# Side-chain swaps in a minibinder against HEPN

The target is HEPN, from Methanomicrobiales.

Target sequence: MTRAESNLYRARLGRVTEKILFEDLCYDCQQTAEKSLKGLLIALDIESPRTHNIGNLFRLLHNAGVFIPQPVLAGSALTEYAVNTRYPGDYDPVSEEDYENALLMAVEVFSWVRSKLSTLDGRNLYPDS

Starting binder sequence: PPDSPNETPGERRARRLAQVEEDSQKFYEAQVAVRNDPDDPEARQHADFSYQNFDEAIEKLAQ

The two are predicted to dock like this:
Amino acid sequence: MTRAESNLYRARLGRVTEKILFEDLCYDCQQTAEKSLKGLLIALDIESPRTHNIGNLFRLLHNAGVFIPQPVLAGSALTEYAVNTRYPGDYDPVSEEDYENALLMAVEVFSWVRSKLSTLDGRNLYPDS
Amino acid sequence: PPDSPNETPGERRARRLAQVEEDSQKFYEAQVAVRNDPDDPEARQHADFSYQNFDEAIEKLAQ
Repeated sequence: MTRAESNLYRARLGRVTEKILFEDLCYDCQQTAEKSLKGLLIALDIESPRTHNIGNLFRLLHNAGVFIPQPVLAGSALTEYAVNTRYPGDYDPVSEEDYENALLMAVEVFSWVRSKLSTLDGRNLYPDS
Repeated sequence: PPDSPNETPGERRARRLAQVEEDSQKFYEAQVAVRNDPDDPEARQHADFSYQNFDEAIEKLAQ
């Protein structure tokens, strides 16, 4: 969770200078969600794949019996911001609105994972059954 | 559906985002069905199918 908090902190600063692109901030939003979900998979003793696809991480959680709220599943769209293979001119620049939506998605995923981890710690401190 | 010819990059992204949102909602509903009846193999199979569509939409958006 510390690495996810670091990415979220950077994303929340916004464009502190005009040289910071919204694309960079949205990448930090994607990294927040990815690292949060991988942290939850580790806490559940589920092997964490080397993927940037947020949807794949949600599938692994679903298969393990974790119910995922709709606002958290919407964070799968952050996956587009992890890709560096796009050519200039094939895509519009990331807008401020895109950044604001990405930040909301990253917060939703991060907060949900933190809540799940706290529930596990509170209920499973001593799994003595 | 087939790609629309001469879509702008913005129009293409908007269409792909809408598809991700639609398939995300379908997968969410499939989760509800599995939670309501965890032993129903049809609910599980539908969730697997819904995930495949969702993953394909995500891959296209990230293309």

Nothing here is measured; every structure and outcome is a computed prediction.

## R35K/Y51K/E59K/L61Q

Problem: Does R35K/Y51K/E59K/L61Q improve binding over the starting design?

Solution: No, a large regression is predicted, and the start remains the running best. Originally, binder R35 rests on target F67, binder Y51 hydrogen-bonds to target N56, and binder L61 lies against target A77 and E80. Binder E59 only grazes target N53. The new design cannot be placed reliably on the target, and no single swap can be blamed.

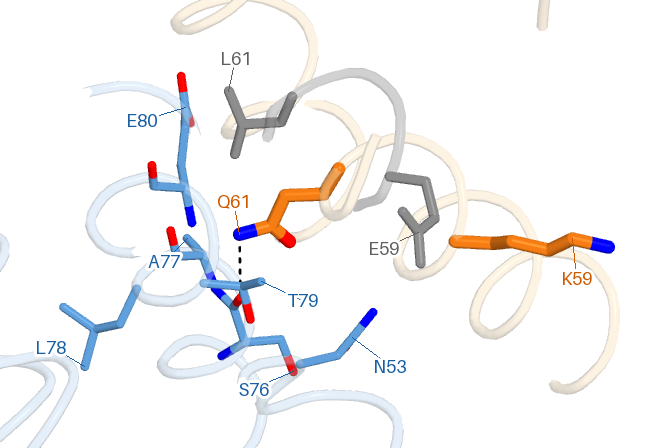
Binder swaps L61Q and E59K near target N53, A77 and E80, with old side chains gray, new ones orange and target residues blue. Dashes in these pictures mark polar contacts in a single prediction; only those that persist from model to model count as bonds in the text.

## Q25A/Q31W

Problem: Does Q25A/Q31W compromise recognition of the target?

Solution: Yes, predicted recognition suffers badly, so both swaps are dropped. Binder Q25 hardly reaches the target, but binder Q31 sits against target F67 and hydrogen-bonds to the backbone of target I68. Tryptophan may be too bulky to keep that bond, though there is no dependable structure to confirm it.

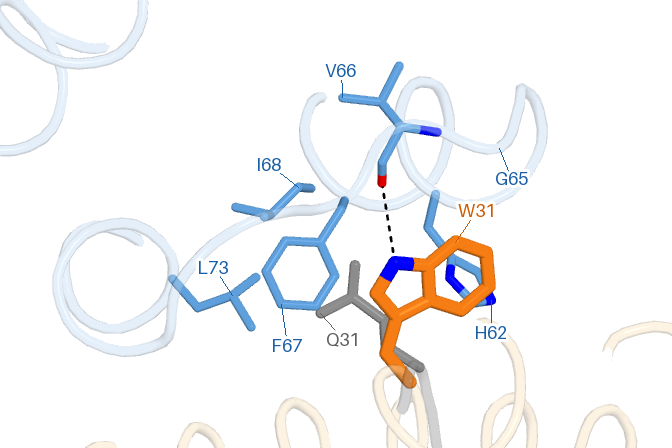
Binder swap Q31W beside target H62, F67 and I68.

## R13V/E59N

Problem: Is R13V/E59N likely to harm binding?

Solution: Yes, it is predicted to be very harmful, and the start stays. Binder R13 forms salt bridges with target E80 and D98 and a hydrogen bond to target Y81, whereas binder E59 is marginal. The new contacts are uncertain, but valine offers this acidic patch no polar group, which plausibly contributes.

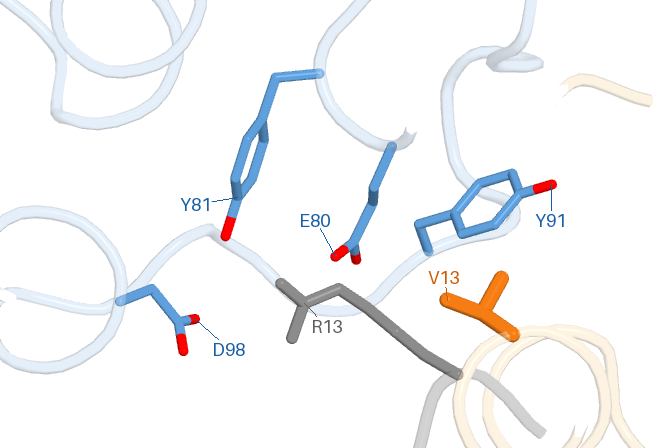
Binder swap R13V with target E80, Y81 and D98.

## P9W/R35W/A47Y/A62Y

Problem: Tighter or looser binding after P9W/R35W/A47Y/A62Y?

Solution: Much looser, by prediction, so nothing carries forward. Beforehand, binder P9 meets target D90 and Y91, while binder R35 and A62 touch target F67 and T79, respectively. Binder A47 skims target H62. Large aromatic rings may crowd these sites, but no trustworthy placement emerges to show it.

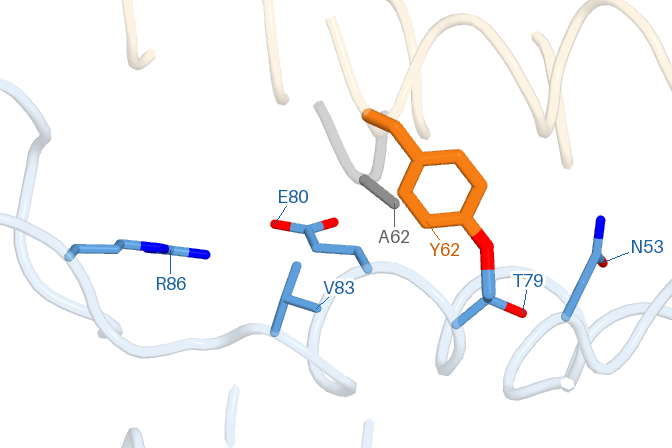
Binder swap A62Y near target T79, E80 and R86.

## E21F/Q25R/D55V/I58V

Problem: Gain, loss or no change from E21F/Q25R/D55V/I58V?

Solution: A predicted gain, and all four swaps enter the running best. Binder E21 has no lasting contact, whereas F21 covers target A74 and A77, small nonpolar residues that suit a ring. Binder D55 hydrogen-bonds to target N53; its replacement, valine, keeps a backbone hydrogen bond there and also leans on target N56 and R59. Binder V58 retains the isoleucine's contacts with target S76 and T79 and adds N53. Binder position 25 still only brushes target Q70.

Elsewhere, binder V20 and S24 gain contact with target A77 and L73, respectively, while binder P9 leaves target Y91. Broader nonpolar contact probably explains the gain, though no swap is isolated.

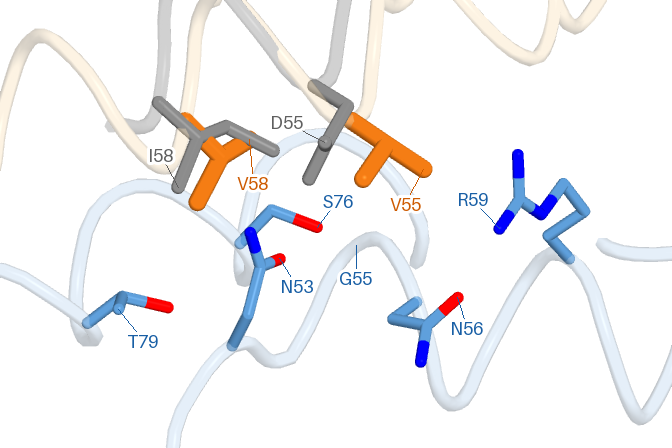
Binder swaps I58V and D55V with target N53, N56, R59, S76 and T79.

## D39E/Q52G/F54L/V58I

Problem: Is D39E/Q52G/F54L/V58I favourable or unfavourable for binding?

Solution: Unfavourable in the prediction, so the running best stands. Binder F54 spans target G55, L73 and S76, while leucine scarcely reaches S76. Binder I58 touches the same residues as V58, and position 39 stays out of contact. Binder Q52G removes a faint touch on target R59. Losing the ring and putting flexible glycine in a helix are both plausible costs.

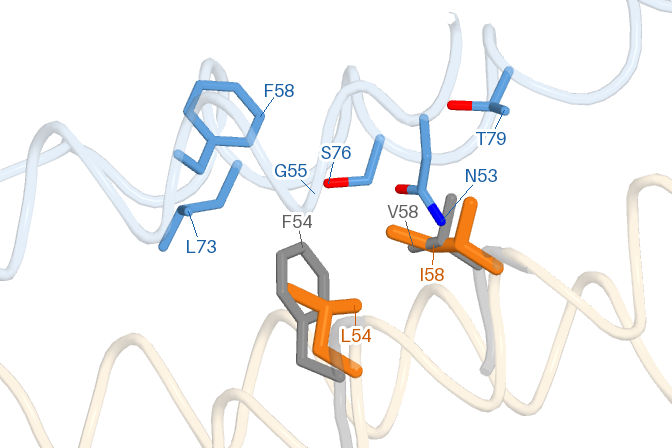
Binder swaps V58I and F54L with target G55, L73, S76 and T79.

## G10D/R13L/F21I/Y51E

Problem: Does G10D/R13L/F21I/Y51E represent an improvement in binding?

Solution: No, the computed result is a steep regression, and the design is set aside. The swaps remove the charge that binder R13 offers target E80 and D98, the binder F21 ring over target A74 and A77, and the binder Y51 ring against target R59 and H62. Binder D10 might also repel nearby target D92. With the new arrangement unresolved, these causes remain guesses.

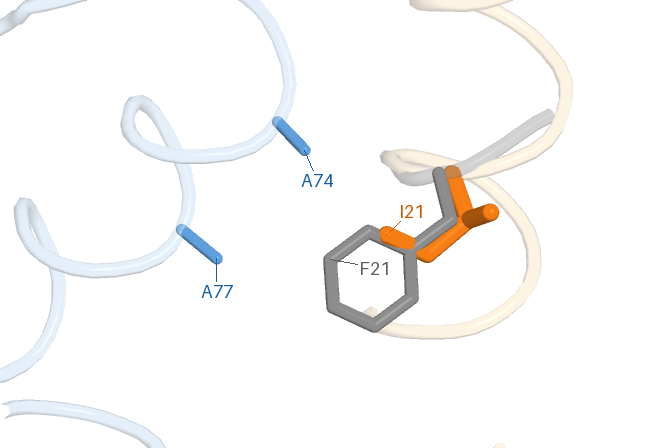
Binder swap F21I near target A74 and A77, with the variant laid onto the earlier design's pose.

## Y28M/V55Q/V58T/A62F

Problem: Does Y28M/V55Q/V58T/A62F compromise recognition?

Solution: Yes, severely, according to the prediction, and no swap is kept. Binder Y28 lies across target F67, P69 and Q70, a largely nonpolar surface suited to its ring. Binder V55 contacts target N56 and R59, and binder V58 and A62 adjoin target T79. Changing shape and polarity across these sites may spoil the fit, although the resulting contacts are unclear.

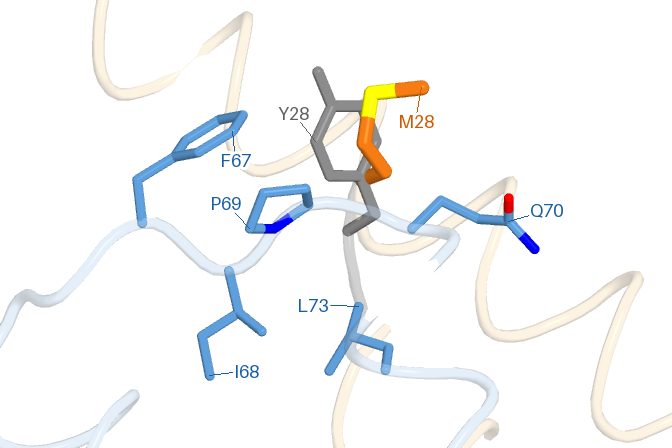
Binder swap Y28M beside target F67, P69 and Q70.

## F21Y/R25Q/F54L/V55D

Problem: Is F21Y/R25Q/F54L/V55D likely to be harmful to binding?

Solution: Yes, considerable harm is predicted, leaving the running best unchanged. Binder Y21 keeps target A74 but loses A77, and binder L54 again gives up target G55 and L73. Binder D55 hydrogen-bonds to target N53 but lacks valine's contact with target N56 and R59. Binder position 25 stays peripheral. The thinner packing along both binder helices probably accounts for the decline.

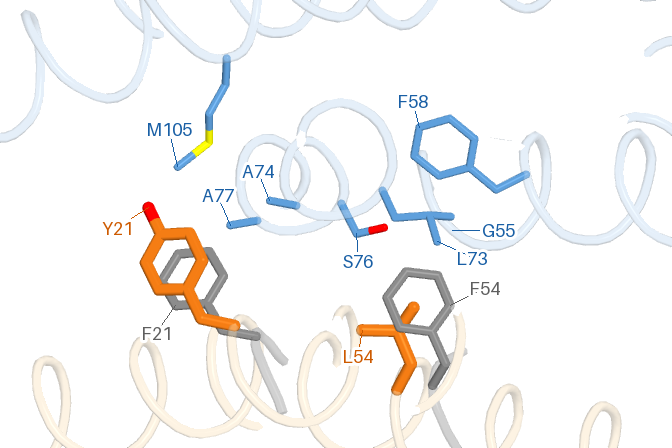
Binder swaps F21Y and F54L with target L73, A74, S76 and A77.

## R13H/L17V/F54W/L61E

Problem: Tighter or looser binding after R13H/L17V/F54W/L61E?

Solution: Far looser binding is expected, and the design is discarded. In the running best, binder R13 pairs with target E80 and D98, and binder L61 and, faintly, L17 touch target A77 and E80. A glutamate at binder position 61 could repel target E80, and tryptophan could overfill the space binder F54 occupies beside target G55. No reliable complex is available to separate these possibilities.

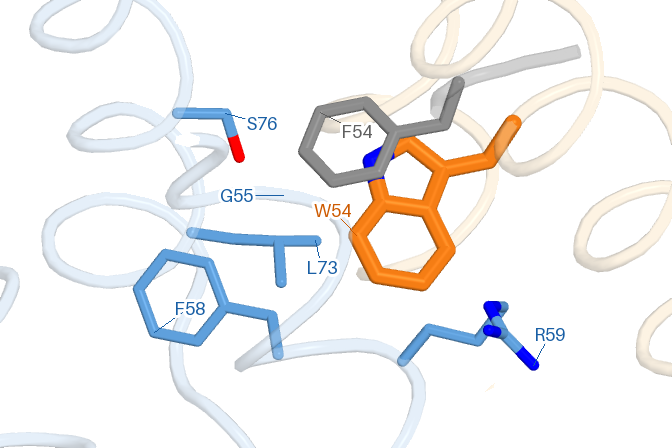
Binder swap F54W among target G55, F58, L73 and S76.

## R13K/Q31R

Problem: Gain, loss or no change from R13K/Q31R?

Solution: A large predicted loss, so neither swap survives. Binder Q31 hydrogen-bonds to target H62 and the backbone of target I68, a geometry that the longer, charged arginine may not match. Lysine keeps the charge of binder R13 but lacks its branched hydrogen-bonding tip. Either could matter, since the binder's position is now uncertain.

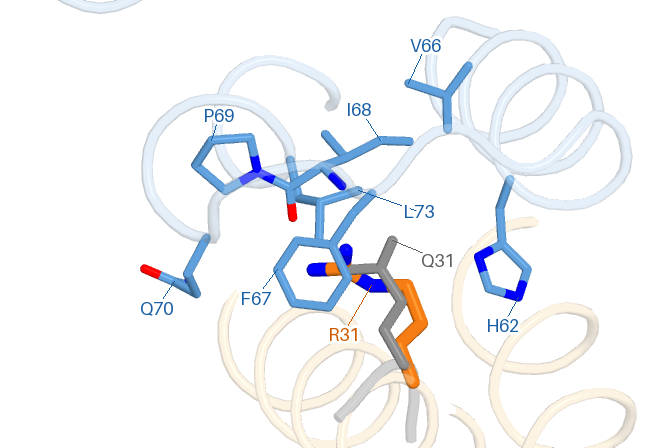
Binder swap Q31R near target H62, F67 and I68, with the variant superimposed on the earlier design's pose.

## Q31L/Q63R

Problem: Is Q31L/Q63R favourable or unfavourable for binding?

Solution: Strongly unfavourable, as modelled, and the running best holds. Binder Q63 has no persistent target contact, so suspicion falls on Q31L. Leucine is close to glutamine in size, but its side chain cannot hydrogen-bond to the backbone of target I68. This remains an inference, as the design finds no convincing placement.

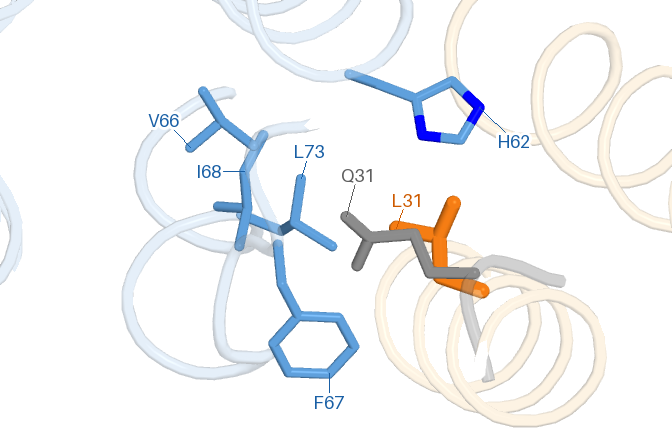
Binder swap Q31L beside target H62, F67 and I68.

## Y51I/V55L

Problem: Does Y51I/V55L improve binding to the target?

Solution: Yes, an improvement is predicted, and both swaps join the running best. Binder I51 stays against target R59 and H62, despite losing tyrosine's hydrogen bond to H62. Binder L55 gives up the backbone hydrogen bond to target N53, keeps target N56 and R59, and reaches target G55. Binder F54 gains target F58, while binder V58 loses target N53. A better nonpolar fit seems to outweigh the lost bonds, with the credit belonging to the pair.

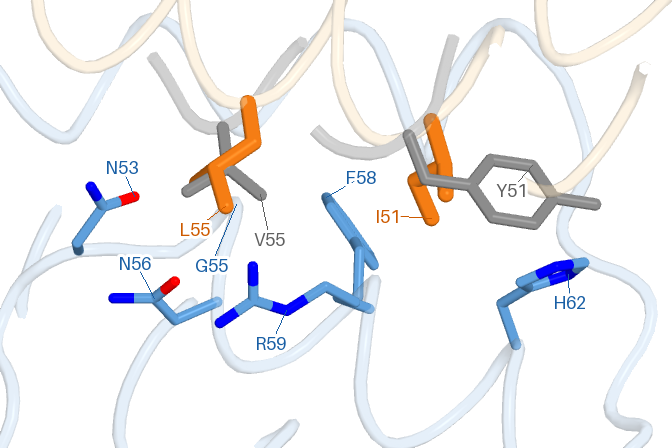
Binder swaps Y51I and V55L with target G55, N56, R59 and H62.

## R13H/L55V

Problem: Does R13H/L55V compromise recognition of the target?

Solution: No, predicted recognition is about the same, and the running best keeps R13 and L55. Binder H13 touches and hydrogen-bonds to target E80, without arginine's salt bridges or its bond to target Y81. Binder V55 meets the same target residues as leucine. Contact with target F58 passes from binder F54 to binder I51. The salt bridges thus look dispensable here, perhaps because a polar link to target E80 remains.

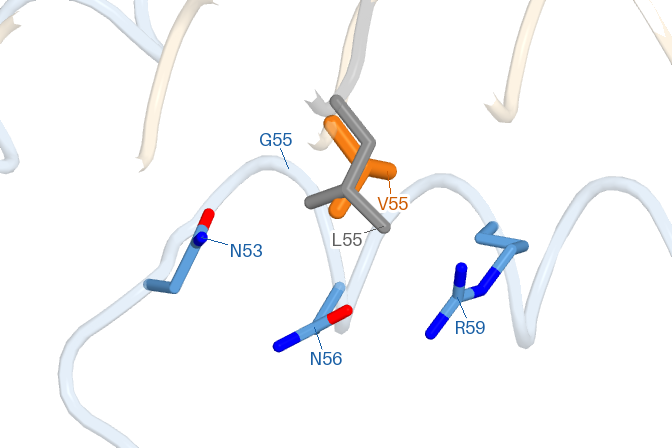
Binder swap L55V near target G55, N56 and R59.

## F21K/R25K/F27L/Q31A

Problem: Is F21K/R25K/F27L/Q31A likely to harm binding?

Solution: Yes, the predicted harm is severe, and none of it carries forward. The swaps take the binder F21 ring from target A74 and A77, the binder F27 ring from target H62 and L73, and the binder Q31 amide from target I68. Binder R25 is only a glancing contact. Any of the larger changes could explain why no clear binding mode appears.

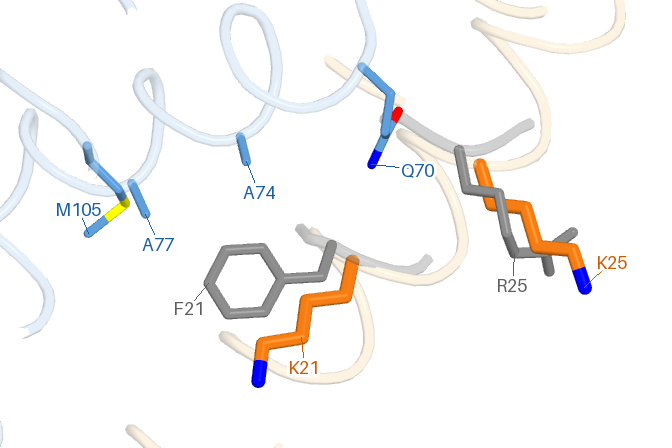
Binder swaps F21K and R25K near target Q70, A74 and A77, with the variant overlaid on the earlier design's pose.

## S24A/Q31I/A47L/F54M

Problem: Tighter or looser binding after S24A/Q31I/A47L/F54M?

Solution: Much looser, as computed, so the running best remains. Binder S24 and Q31 hydrogen-bond to target Q70 and I68, respectively, which alanine and isoleucine side chains cannot do. Methionine replaces the binder F54 ring against target F58, L73 and S76, and binder A47L adds bulk near target H62. The new interface is too uncertain to apportion the loss.

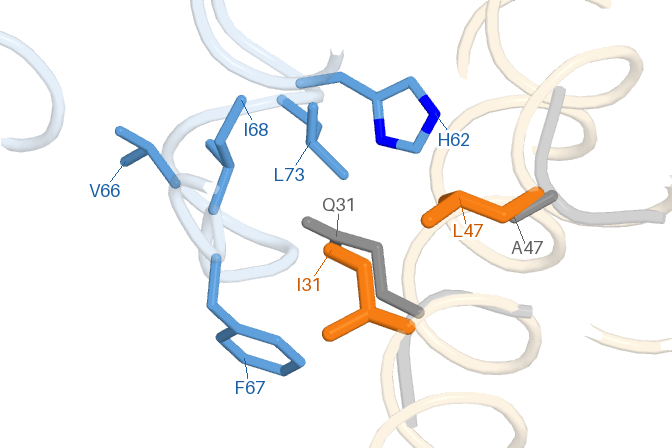
Binder swaps Q31I and A47L near target H62, F67 and I68, with the variant set onto the earlier design's pose.

## The resulting binder

The best design overall carries E21F/Q25R/Y51I/D55L/I58V. It is predicted to bind far better than the start, and its interface is modelled with confidence.

Final binder sequence: PPDSPNETPGERRARRLAQVFEDSRKFYEAQVAVRNDPDDPEARQHADFSIQNFLEAVEKLAQ

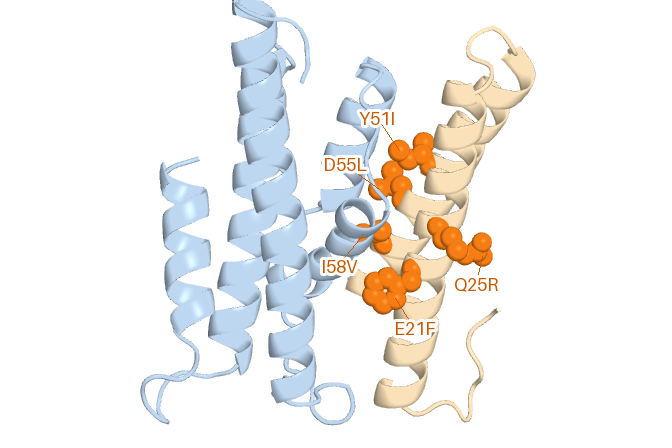
The whole final complex, with the target pale blue, the binder pale orange and side chains that differ from the start as orange spheres.

## What this target wants from a binder

On the binder's first helix, the predictions favour phenylalanine at 21 over target A74 and A77, and keeping the rings of binder F27 and Y28 against target L73 and F67, respectively. They favour glutamine at binder position 31, bonded to the backbone of target I68: every design replacing it fares far worse, although always alongside other swaps. Binder position 13 appears to need a polar partner for target E80, with arginine serving and histidine tolerated in one setting.

On the second helix, they favour a nonpolar face: isoleucine at 51 and leucine or valine at 55 against target R59, phenylalanine at 54 against target L73 and S76, valine at 58 by target T79, and leucine at 61 by target A77 and E80.

The predictions disfavour designs that shrink binder F54, put charge at binder positions 21, 51, 55 or 61, or add several bulky rings at once. Because the swaps come in groups, these preferences are better supported as a pattern than position by position.